Student: The target is a DUF2249 domain-containing protein from Moritella.

Target sequence: MTSHLHLLHLDVSELEAPEPMRQALVALAALSHGQCLVIYHRKNPVPLYPKLTALGFVYRVDIDNKNSTKTCVDDYCEDLSVVIKIAFKADELELAALTRMKK

Starting binder: NEFSGLSPAAREDKRVLAWFYDRALEEVRKGRSPVEVFDELIRELRRAVGPLSPRMILILRFYQELSAVSEGYKPNAIFLQ

Here is the predicted structure of the unmutated complex.
Amino acid sequence: MTSHLHLLHLDVSELEAPEPMRQALVALAALSHGQCLVIYHRKNPVPLYPKLTALGFVYRVDIDNKNSTKTCVDDYCEDLSVVIKIAFKADELELAALTRMKK
Amino acid sequence: NEFSGLSPAAREDKRVLAWFYDRALEEVRKGRSPVEVFDELIRELRRAVGPLSPRMILILRFYQELSAVSEGYKPNAIFLQ
Repeated sequence: MTSHLHLLHLDVSELEAPEPMRQALVALAALSHGQCLVIYHRKNPVPLYPKLTALGFVYRVDIDNKNSTKTCVDDYCEDLSVVIKIAFKADELELAALTRMKK
Repeated sequence: NEFSGLSPAAREDKRVLAWFYDRALEEVRKGRSPVEVFDELIRELRRAVGPLSPRMILILRFYQELSAVSEGYKPNAIFLQ
């Protein structure tokens, strides 16, 4: 099943706190049914997820895998590729179809 | 649709959030608690743009928390990279 969600892309991977969260909230305020917000982040924004749930969204998180780190120094890894796909709960099946496709 | 409360002003949501941030920051700098100011700002916003959905009110609450942290109020762990 091919997803029909219209993708809106938001790349915050080069931004410093608090800009990733601020821009995510602006984009979520503007999100409509039939759309999927795709956020690109260089770190896993763990506190975002309970906010998404509280707002009535569903989401899928893809961390471009444990093998994507190119160099980790002092337990520090800036090359994580975190992709978060967010949609209204009413679009949950379409979101699931989108994330089931090969990345 | 649950987001339709902003439909007439959908093109203006960045302006609404920026206005809210600036007003919240202004009141915090005057020494007012962000919590005490929130209801006042929501009332002003309803007068300007009409009814607000519960989702939009919650987004504005999260947005206000960001502004409070920028002025030194303790975050809950809301502040993220």

All the structures and binding effects discussed here are computed predictions rather than measurements.

Is it harmful or helpful to mutate the binder's tyrosine 21 to alanine, phenylalanine 62 to asparagine and phenylalanine 79 to arginine?

Tutor: Very harmful, according to the predictions, which give this variant no reliable placement on the target. In the parent sequence, meaning the best design so far, Phe62 on helix 3 rests against the target's Leu25, Lys51 and Leu55, while Tyr21 and Phe79 make no consistent contact. Losing that ring is a plausible cause, but the mutations aren't separated here.

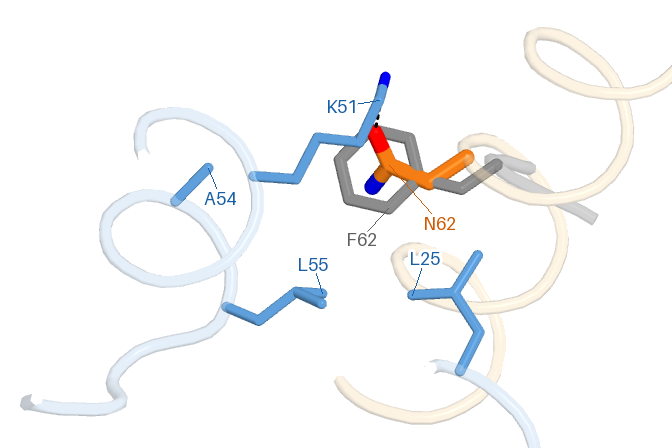
Phenylalanine 62 to asparagine, with the old side chain in gray, the new in orange, and target Leu25, Lys51, Ala54 and Leu55 in blue. Here and below, any dashes link polar atoms that lie close in one sampled model; only those that persist from model to model count as bonds in the text.

Student: Is phenylalanine 3 to leucine an upgrade over the parent sequence?

Tutor: No, it's predicted to be a sideways move. Neither side chain holds on to the target from this loop position. The binder shifts and its Tyr21 meets the target's Arg22, without evident benefit, so Phe3 stays.

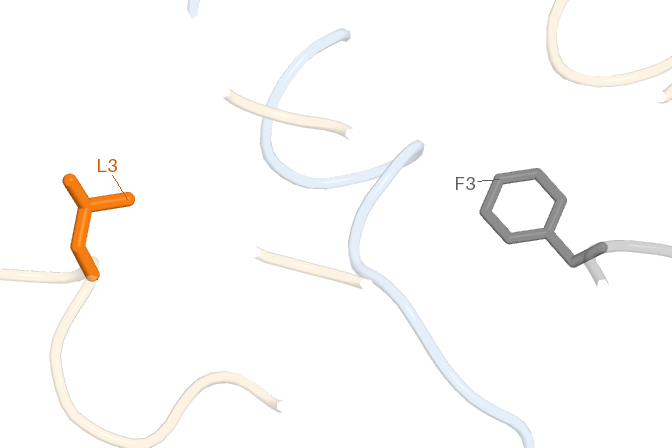
Phenylalanine 3 to leucine, with the old binder superimposed on the new pose.

Student: Claim: the aspartate 13 to arginine variant and the parent sequence are expected to bind about equally. True or false?

Tutor: False; the variant is predicted to bind better. Asp13, on helix 1, only grazes the target's Ala29 and Ala30. Arginine lies against Ala29 and hydrogen bonds to its backbone and to target Ser32. The pose also shifts, bringing binder Leu17 against Ala29. A long hydrogen-bond donor probably suits this spot because it can reach backbone oxygen, to which aspartate has nothing to donate. Arg13 is carried forward.

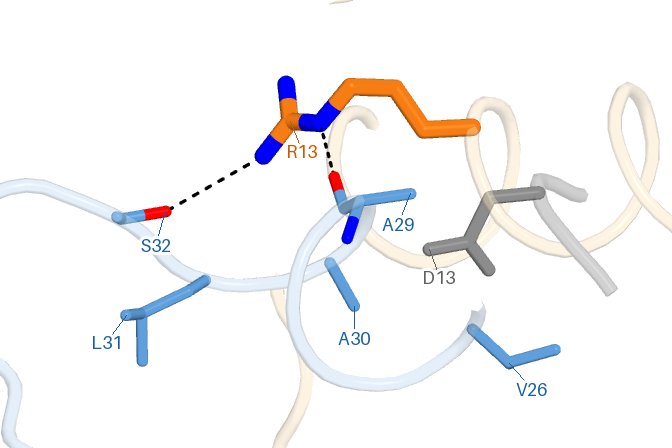
Aspartate 13 to arginine, beside target Val26, Ala29, Ala30, Leu31 and Ser32.

Student: Good or bad for binding: glutamine 81 to histidine?

Tutor: Neither good nor bad, as modelled. This is the binder's C-terminal residue, and it has no lasting target contact in either form. Elsewhere, binder Arg13 loses its bond to target Ser32 and binder Arg55 leaves target Phe57, apparently at little cost. The parent sequence is unchanged.

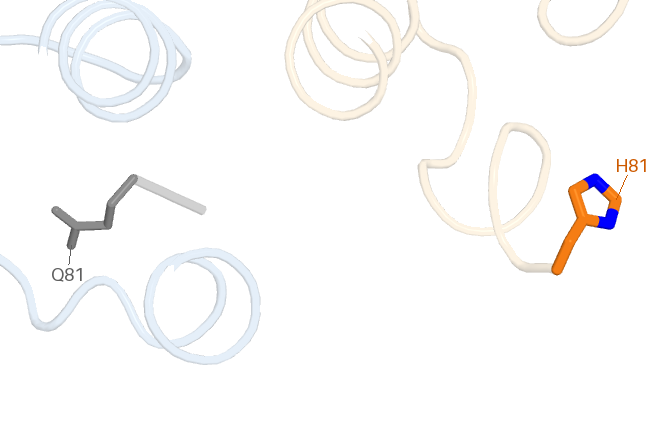
Glutamine 81 to histidine, with the old binder overlaid on the new pose.

Student: Compare the parent sequence with a variant carrying arginine 13 to valine, arginine 55 to isoleucine and isoleucine 78 to glutamine. Which is predicted to bind more tightly?

Tutor: The parent sequence, by a wide computed margin. The variant has no convincing bound structure. Valine cannot make Arg13's side-chain hydrogen bonds. Binder Arg55, on helix 3, normally lies against the target's Phe57 and Phe88 and bonds to the backbone of its Leu55, whereas binder Ile78 has no stable contact. The lost arginines are the likelier culprits, though their shares are unknown.

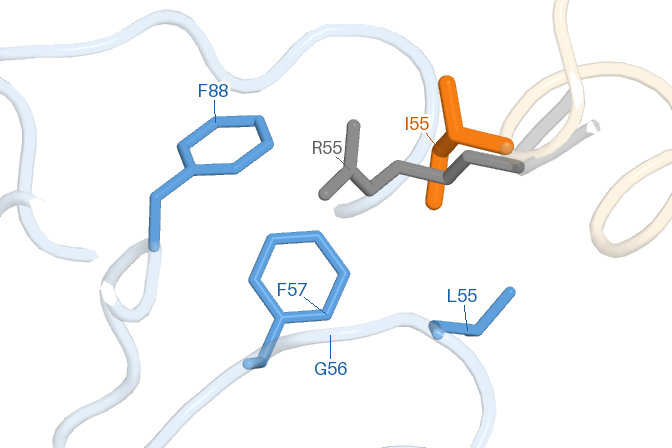
Arginine 55 to isoleucine, overlaid on the earlier pose, with target Leu55, Gly56, Phe57 and Phe88.

Student: Characterise the binding outcome of phenylalanine 62 to valine.

Tutor: Severely impaired binding is predicted, with no dependable pose. This time the mutation stands alone, so the position itself matters. Valine is hydrophobic, but probably too short to span the target's Leu25, Lys51 and Leu55 as the ring does. Its branching near the backbone is also less favorable in a helix.

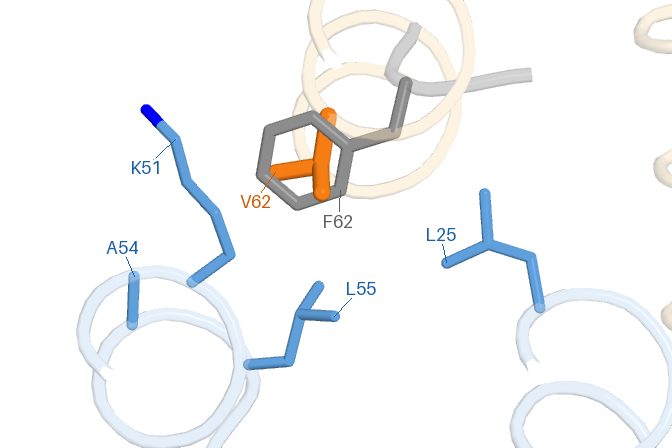
Phenylalanine 62 to valine, with target Leu25, Lys51, Ala54 and Leu55.

Student: Is leucine 66 to methionine harmful or helpful?

Tutor: Harmful, the predictions suggest. Leu66, on helix 3, nestles against the target's Pro18, Met21 and Arg22. Methionine keeps Pro18 and Met21 but loses Arg22, and binder Arg13's bond to target Ser32 disappears too. Leucine's forked tip may fill this patch better than a flexible, unbranched chain, and it stays.

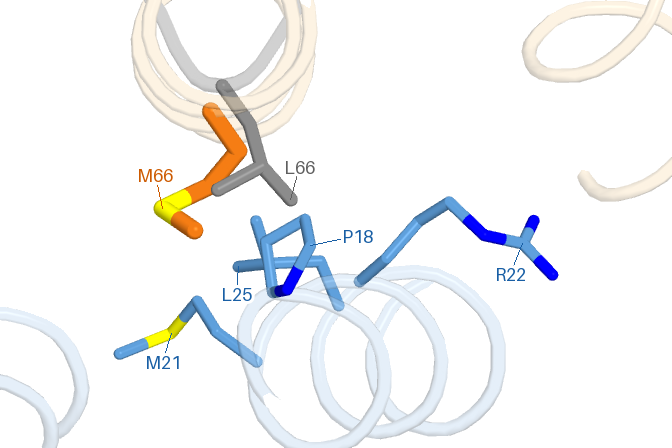
Leucine 66 to methionine, near target Pro18, Met21, Arg22 and Leu25.

Student: Is leucine 17 to isoleucine an upgrade for binding?

Tutor: No, the computed result is a sideways move. Both isomers reach from helix 1 to the target's Val26 and Ala29, so moving the branch while keeping the volume seems to matter little. The parent sequence keeps leucine.

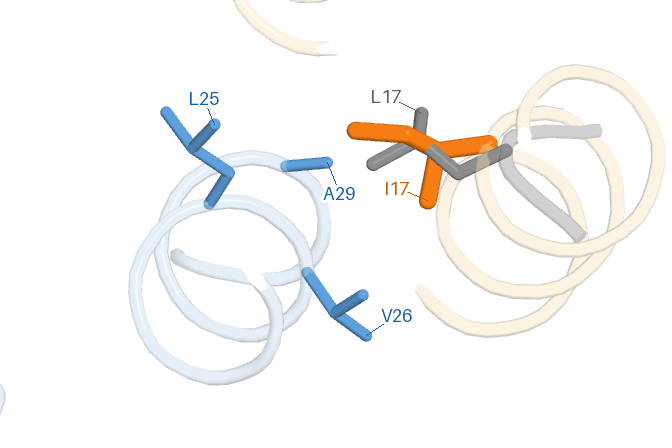
Leucine 17 to isoleucine, facing target Leu25, Val26 and Ala29.

Student: Claim: a variant with lysine 14 to arginine, leucine 58 to phenylalanine and glutamine 81 to leucine is predicted to bind about as well as the parent sequence. True or false?

Tutor: False; it is expected to bind far worse, and its position on the target is uncertain. In the parent sequence, Lys14 touches target Val26, Leu58 sits against target Ala54 and Leu55, and Gln81 has no regular partner. A ring at 58 might crowd the target's helix, but no single mutation can be blamed.

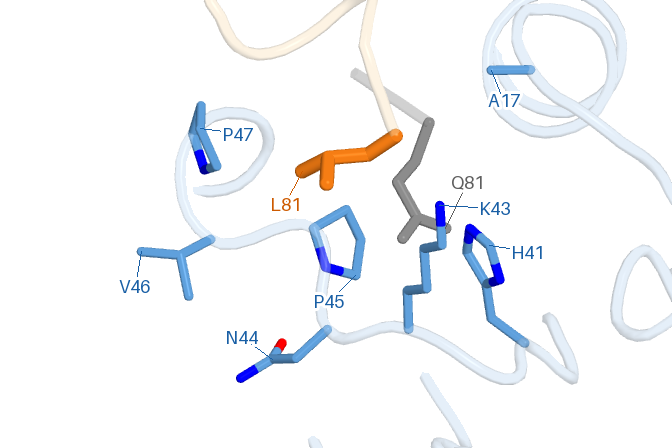
Glutamine 81 to leucine, drawn with target residues including Ala17, His41, Lys43 and Pro45.

Student: Good or bad for binding: glutamate 2 to asparagine, leucine 17 to alanine and serine 67 to valine?

Tutor: Good, with a large predicted gain. Asn2, in the N-terminal loop, brushes the target's Leu7, Leu8 and His9, where glutamate has no settled contact. Ala17 keeps target Val26 but gives up Ala29. Position 67, on helix 3, has no persistent contact either way.

Meanwhile, binder Arg13 gains a hydrogen bond to the backbone of target Ala30, and binder Tyr63 to the backbones of target Arg22 and Val26. A smaller residue at 17 may let the helices settle closer, but the credit belongs to the set. All three mutations enter the parent sequence.

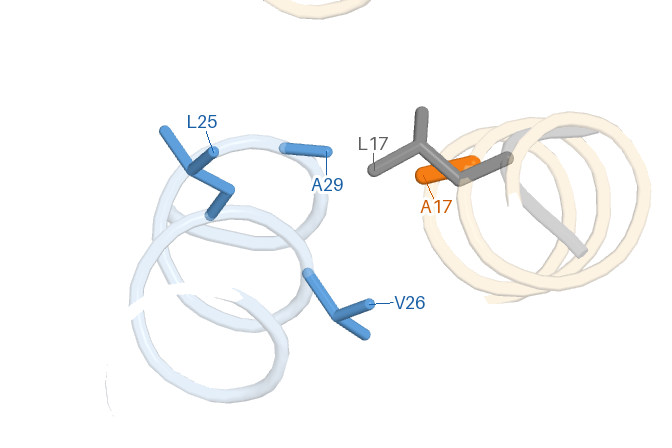
Leucine 17 to alanine, opposite target Leu25, Val26 and Ala29.

Student: Compare the isoleucine 59 to phenylalanine variant with this parent sequence. Which is expected to bind more tightly?

Tutor: The parent sequence, and by a lot in the predictions. Ile59, on helix 3, fits against the target's Ala29 and Leu55. Phenylalanine keeps these and also reaches Leu28 and Phe57. However, binder Tyr63 loses its packing and backbone bond with target Arg22, bonding to the backbone of Leu25 instead. The ring may push neighbouring contacts out of register, so touching more of the target need not mean fitting it better.

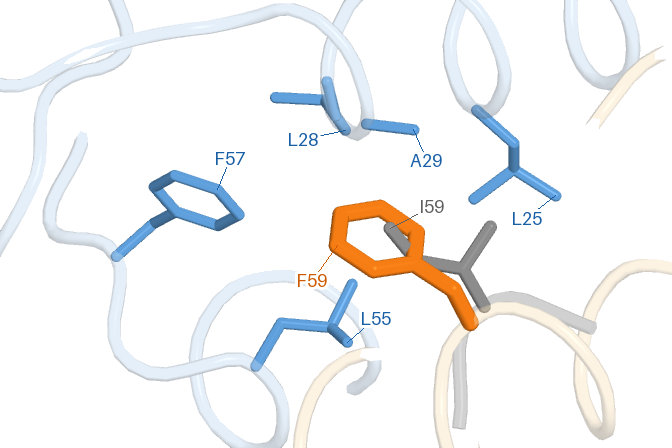
Isoleucine 59 to phenylalanine, among target Leu25, Leu28, Ala29, Leu55 and Phe57.

Student: How would you characterise the outcome of leucine 66 to aspartate?

Tutor: Greatly impaired binding, as computed. Aspartate retains target Met21 but loses Pro18 and Arg22. Binder Phe62 slips from target Leu25 toward Ala54, and binder Arg13 loses a bond to the backbone of target Leu31. A new salt bridge from the binder's Asp22 to the target's Arg22 doesn't compensate. A short, charged side chain probably pays for shedding water here without replacing leucine's packing.

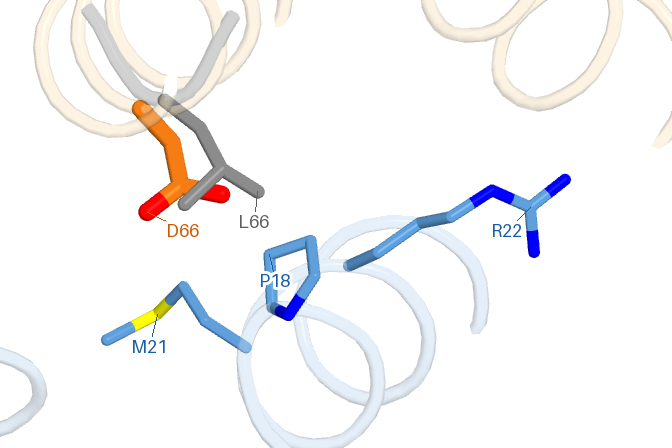
Leucine 66 to aspartate, beside target Pro18, Met21 and Arg22.

Student: Is it harmful or helpful to combine methionine 56 to tryptophan, phenylalanine 62 to glutamate and tyrosine 63 to tryptophan?

Tutor: Harmful, going by the predictions. All three lie on helix 3. Residue 56 only skims target Ala29 either way. Glu62 loses target Leu25 but stays against Leu55 and Lys51, forming a salt bridge with the lysine. Trp63 sits on target Leu25 and Ala29, giving up tyrosine's packing and hydrogen bonds at Arg22 and Val26.

Binder Ala18, Tyr21 and Asp22 gain contacts, while Arg55, Leu58 and Ile59 lose some. The bridge to Lys51 may help explain why a pose survives with glutamate at 62, unlike asparagine or valine, but the accompanying mutations cloud that comparison.

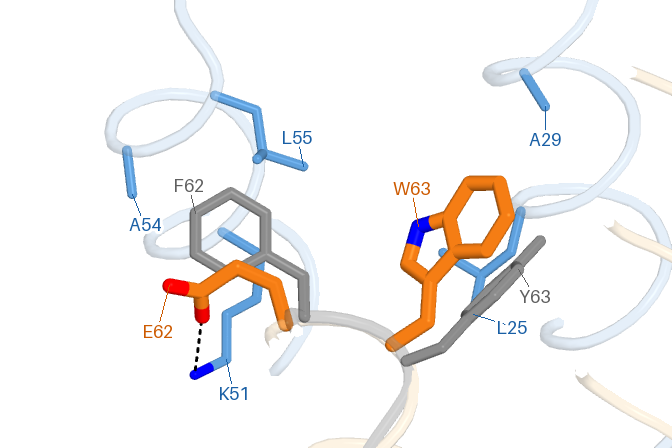
Tyrosine 63 to tryptophan and phenylalanine 62 to glutamate, with the old binder overlaid on the new pose, near target Leu25, Ala29, Lys51 and Leu55.

Student: Is glutamate 65 to arginine an upgrade over the parent sequence?

Tutor: No, predicted binding is about level. Glu65, on helix 3, forms a salt bridge with target Lys51, and arginine finds no steady partner. Exposed salt bridges often contribute little because water competes for both charges, which may apply here. Glu65 remains.

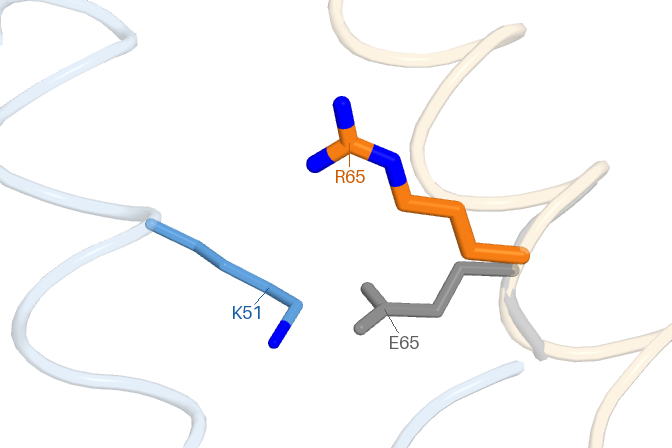
Glutamate 65 to arginine, with target Lys51.

Student: Claim: alanine 17 to tyrosine leaves predicted binding about the same. True or false?

Tutor: False; modelled binding is far worse. Tyrosine touches target Ala29 instead of Val26. Binder Arg13 and Tyr63 also lose their bonds to the target backbone at Leu31 and Arg22, respectively. That fits the idea that bulk at 17 props the helices apart.

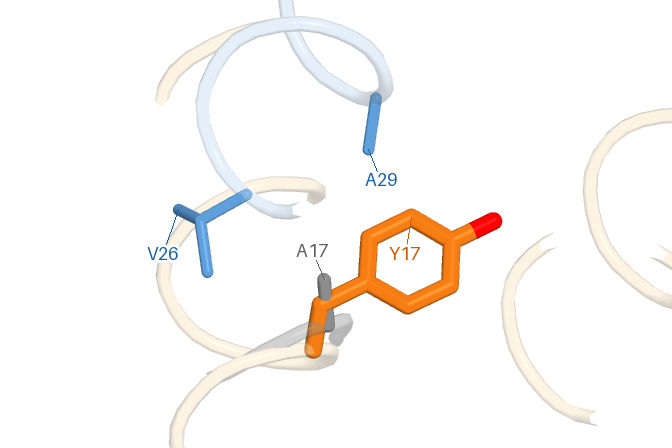
Alanine 17 to tyrosine, next to target Val26 and Ala29.

Student: Good or bad for binding: serine 7 to alanine, alanine 17 to leucine and leucine 66 to phenylalanine?

Tutor: Bad, with a large predicted loss. Loop residue 7 gives up a glancing contact with target Ser32, Leu17 regains target Ala29, and Phe66 loses target Arg22, as methionine and aspartate do. Binder Phe3 also leaves target Leu8, and the binder's Arg13 and Arg55 lose hydrogen bonds to target Ser32 and the Leu55 backbone. Extra bulk at 17 and 66 could both contribute, though neither is isolated.

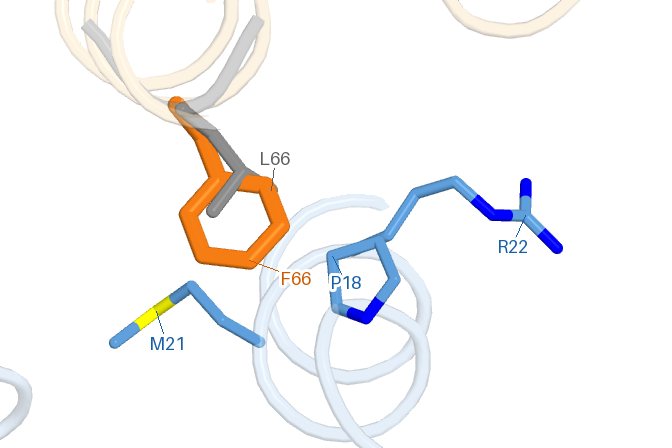
Leucine 66 to phenylalanine, with target Pro18, Met21 and Arg22.

Student: Which is predicted to bind more tightly, the parent sequence or a variant with arginine 13 to valine, tyrosine 21 to lysine and tyrosine 63 to tryptophan?

Tutor: The parent sequence is strongly favored in the predictions, and no trustworthy complex emerges for the variant. Valine removes the side chain that bonds to the target from Ala29 to Ser32. Lysine puts a positive charge where Tyr21 leans on target Arg22, and tryptophan lacks Tyr63's hydroxyl. Any of these could hurt.

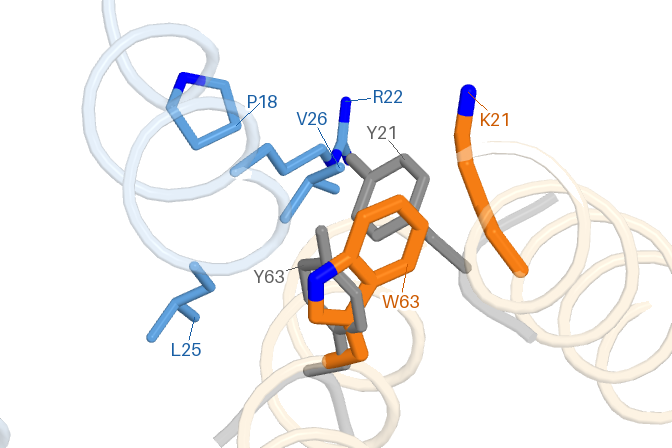
Tyrosine 63 to tryptophan and tyrosine 21 to lysine, with target Pro18, Arg22, Leu25 and Val26.

Student: Characterise the binding outcome of tyrosine 63 to leucine.

Tutor: Improved binding is predicted. Leucine stays against the target's Arg22 and Leu25, but drops Val26 and tyrosine's hydrogen bonds. Binder Ile59 now reaches target Leu28, while binder Arg13 loses its bonds to the backbone of target Ala30 and Leu31. A compact hydrophobic residue may seat helix 3 well enough to outweigh those losses. Leu63 is kept.

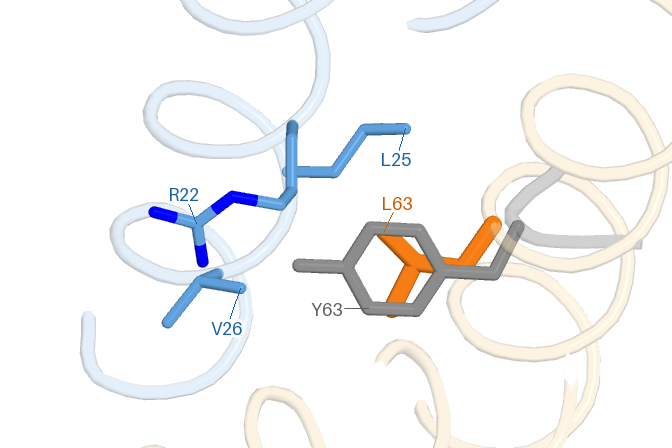
Tyrosine 63 to leucine, beside target Arg22, Leu25 and Val26.

Student: Which design comes out best overall?

Tutor: That variant, which is predicted to bind far better than the start, with a confidently modelled interface. It carries glutamate 2 to asparagine, aspartate 13 to arginine, leucine 17 to alanine, tyrosine 63 to leucine and serine 67 to valine.

Its sequence is: NNFSGLSPAARERKRVAAWFYDRALEEVRKGRSPVEVFDELIRELRRAVGPLSPRMILILRFLQELVAVSEGYKPNAIFLQ

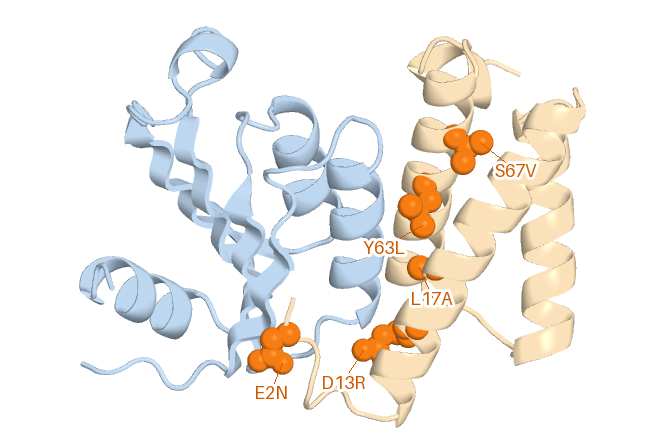
The final complex, with the target in pale blue, the binder in pale orange and side chains that differ from the start as orange spheres.

Student: So what does this target want from a binder?

Tutor: The predictions favor a closely fitted hydrophobic face on helix 3: phenylalanine at 62 across the target's Leu25, Lys51 and Leu55, isoleucine at 59 against its Leu28, Ala29 and Leu55, and leucines at 63 and 66 around its Arg22. Binder Arg55 and Leu58 extend that face, though the evidence for them comes from combined mutations.

On helix 1, they favor arginine at 13, donating hydrogen bonds around target Ala29 and Ser32, and probably a small residue at 17, facing target Val26. The binder's N-terminal loop lies along the target strand from Leu8 to Asp11, but its contribution is uncertain. Binder positions 65 and 81 look more tolerant.

The predictions argue against aromatic bulk at 17 or 59, small or polar residues at 62, and replacements at 66 that lose touch with target Arg22. They tend to reward side chains of fitting size and shape over those that simply add contacts.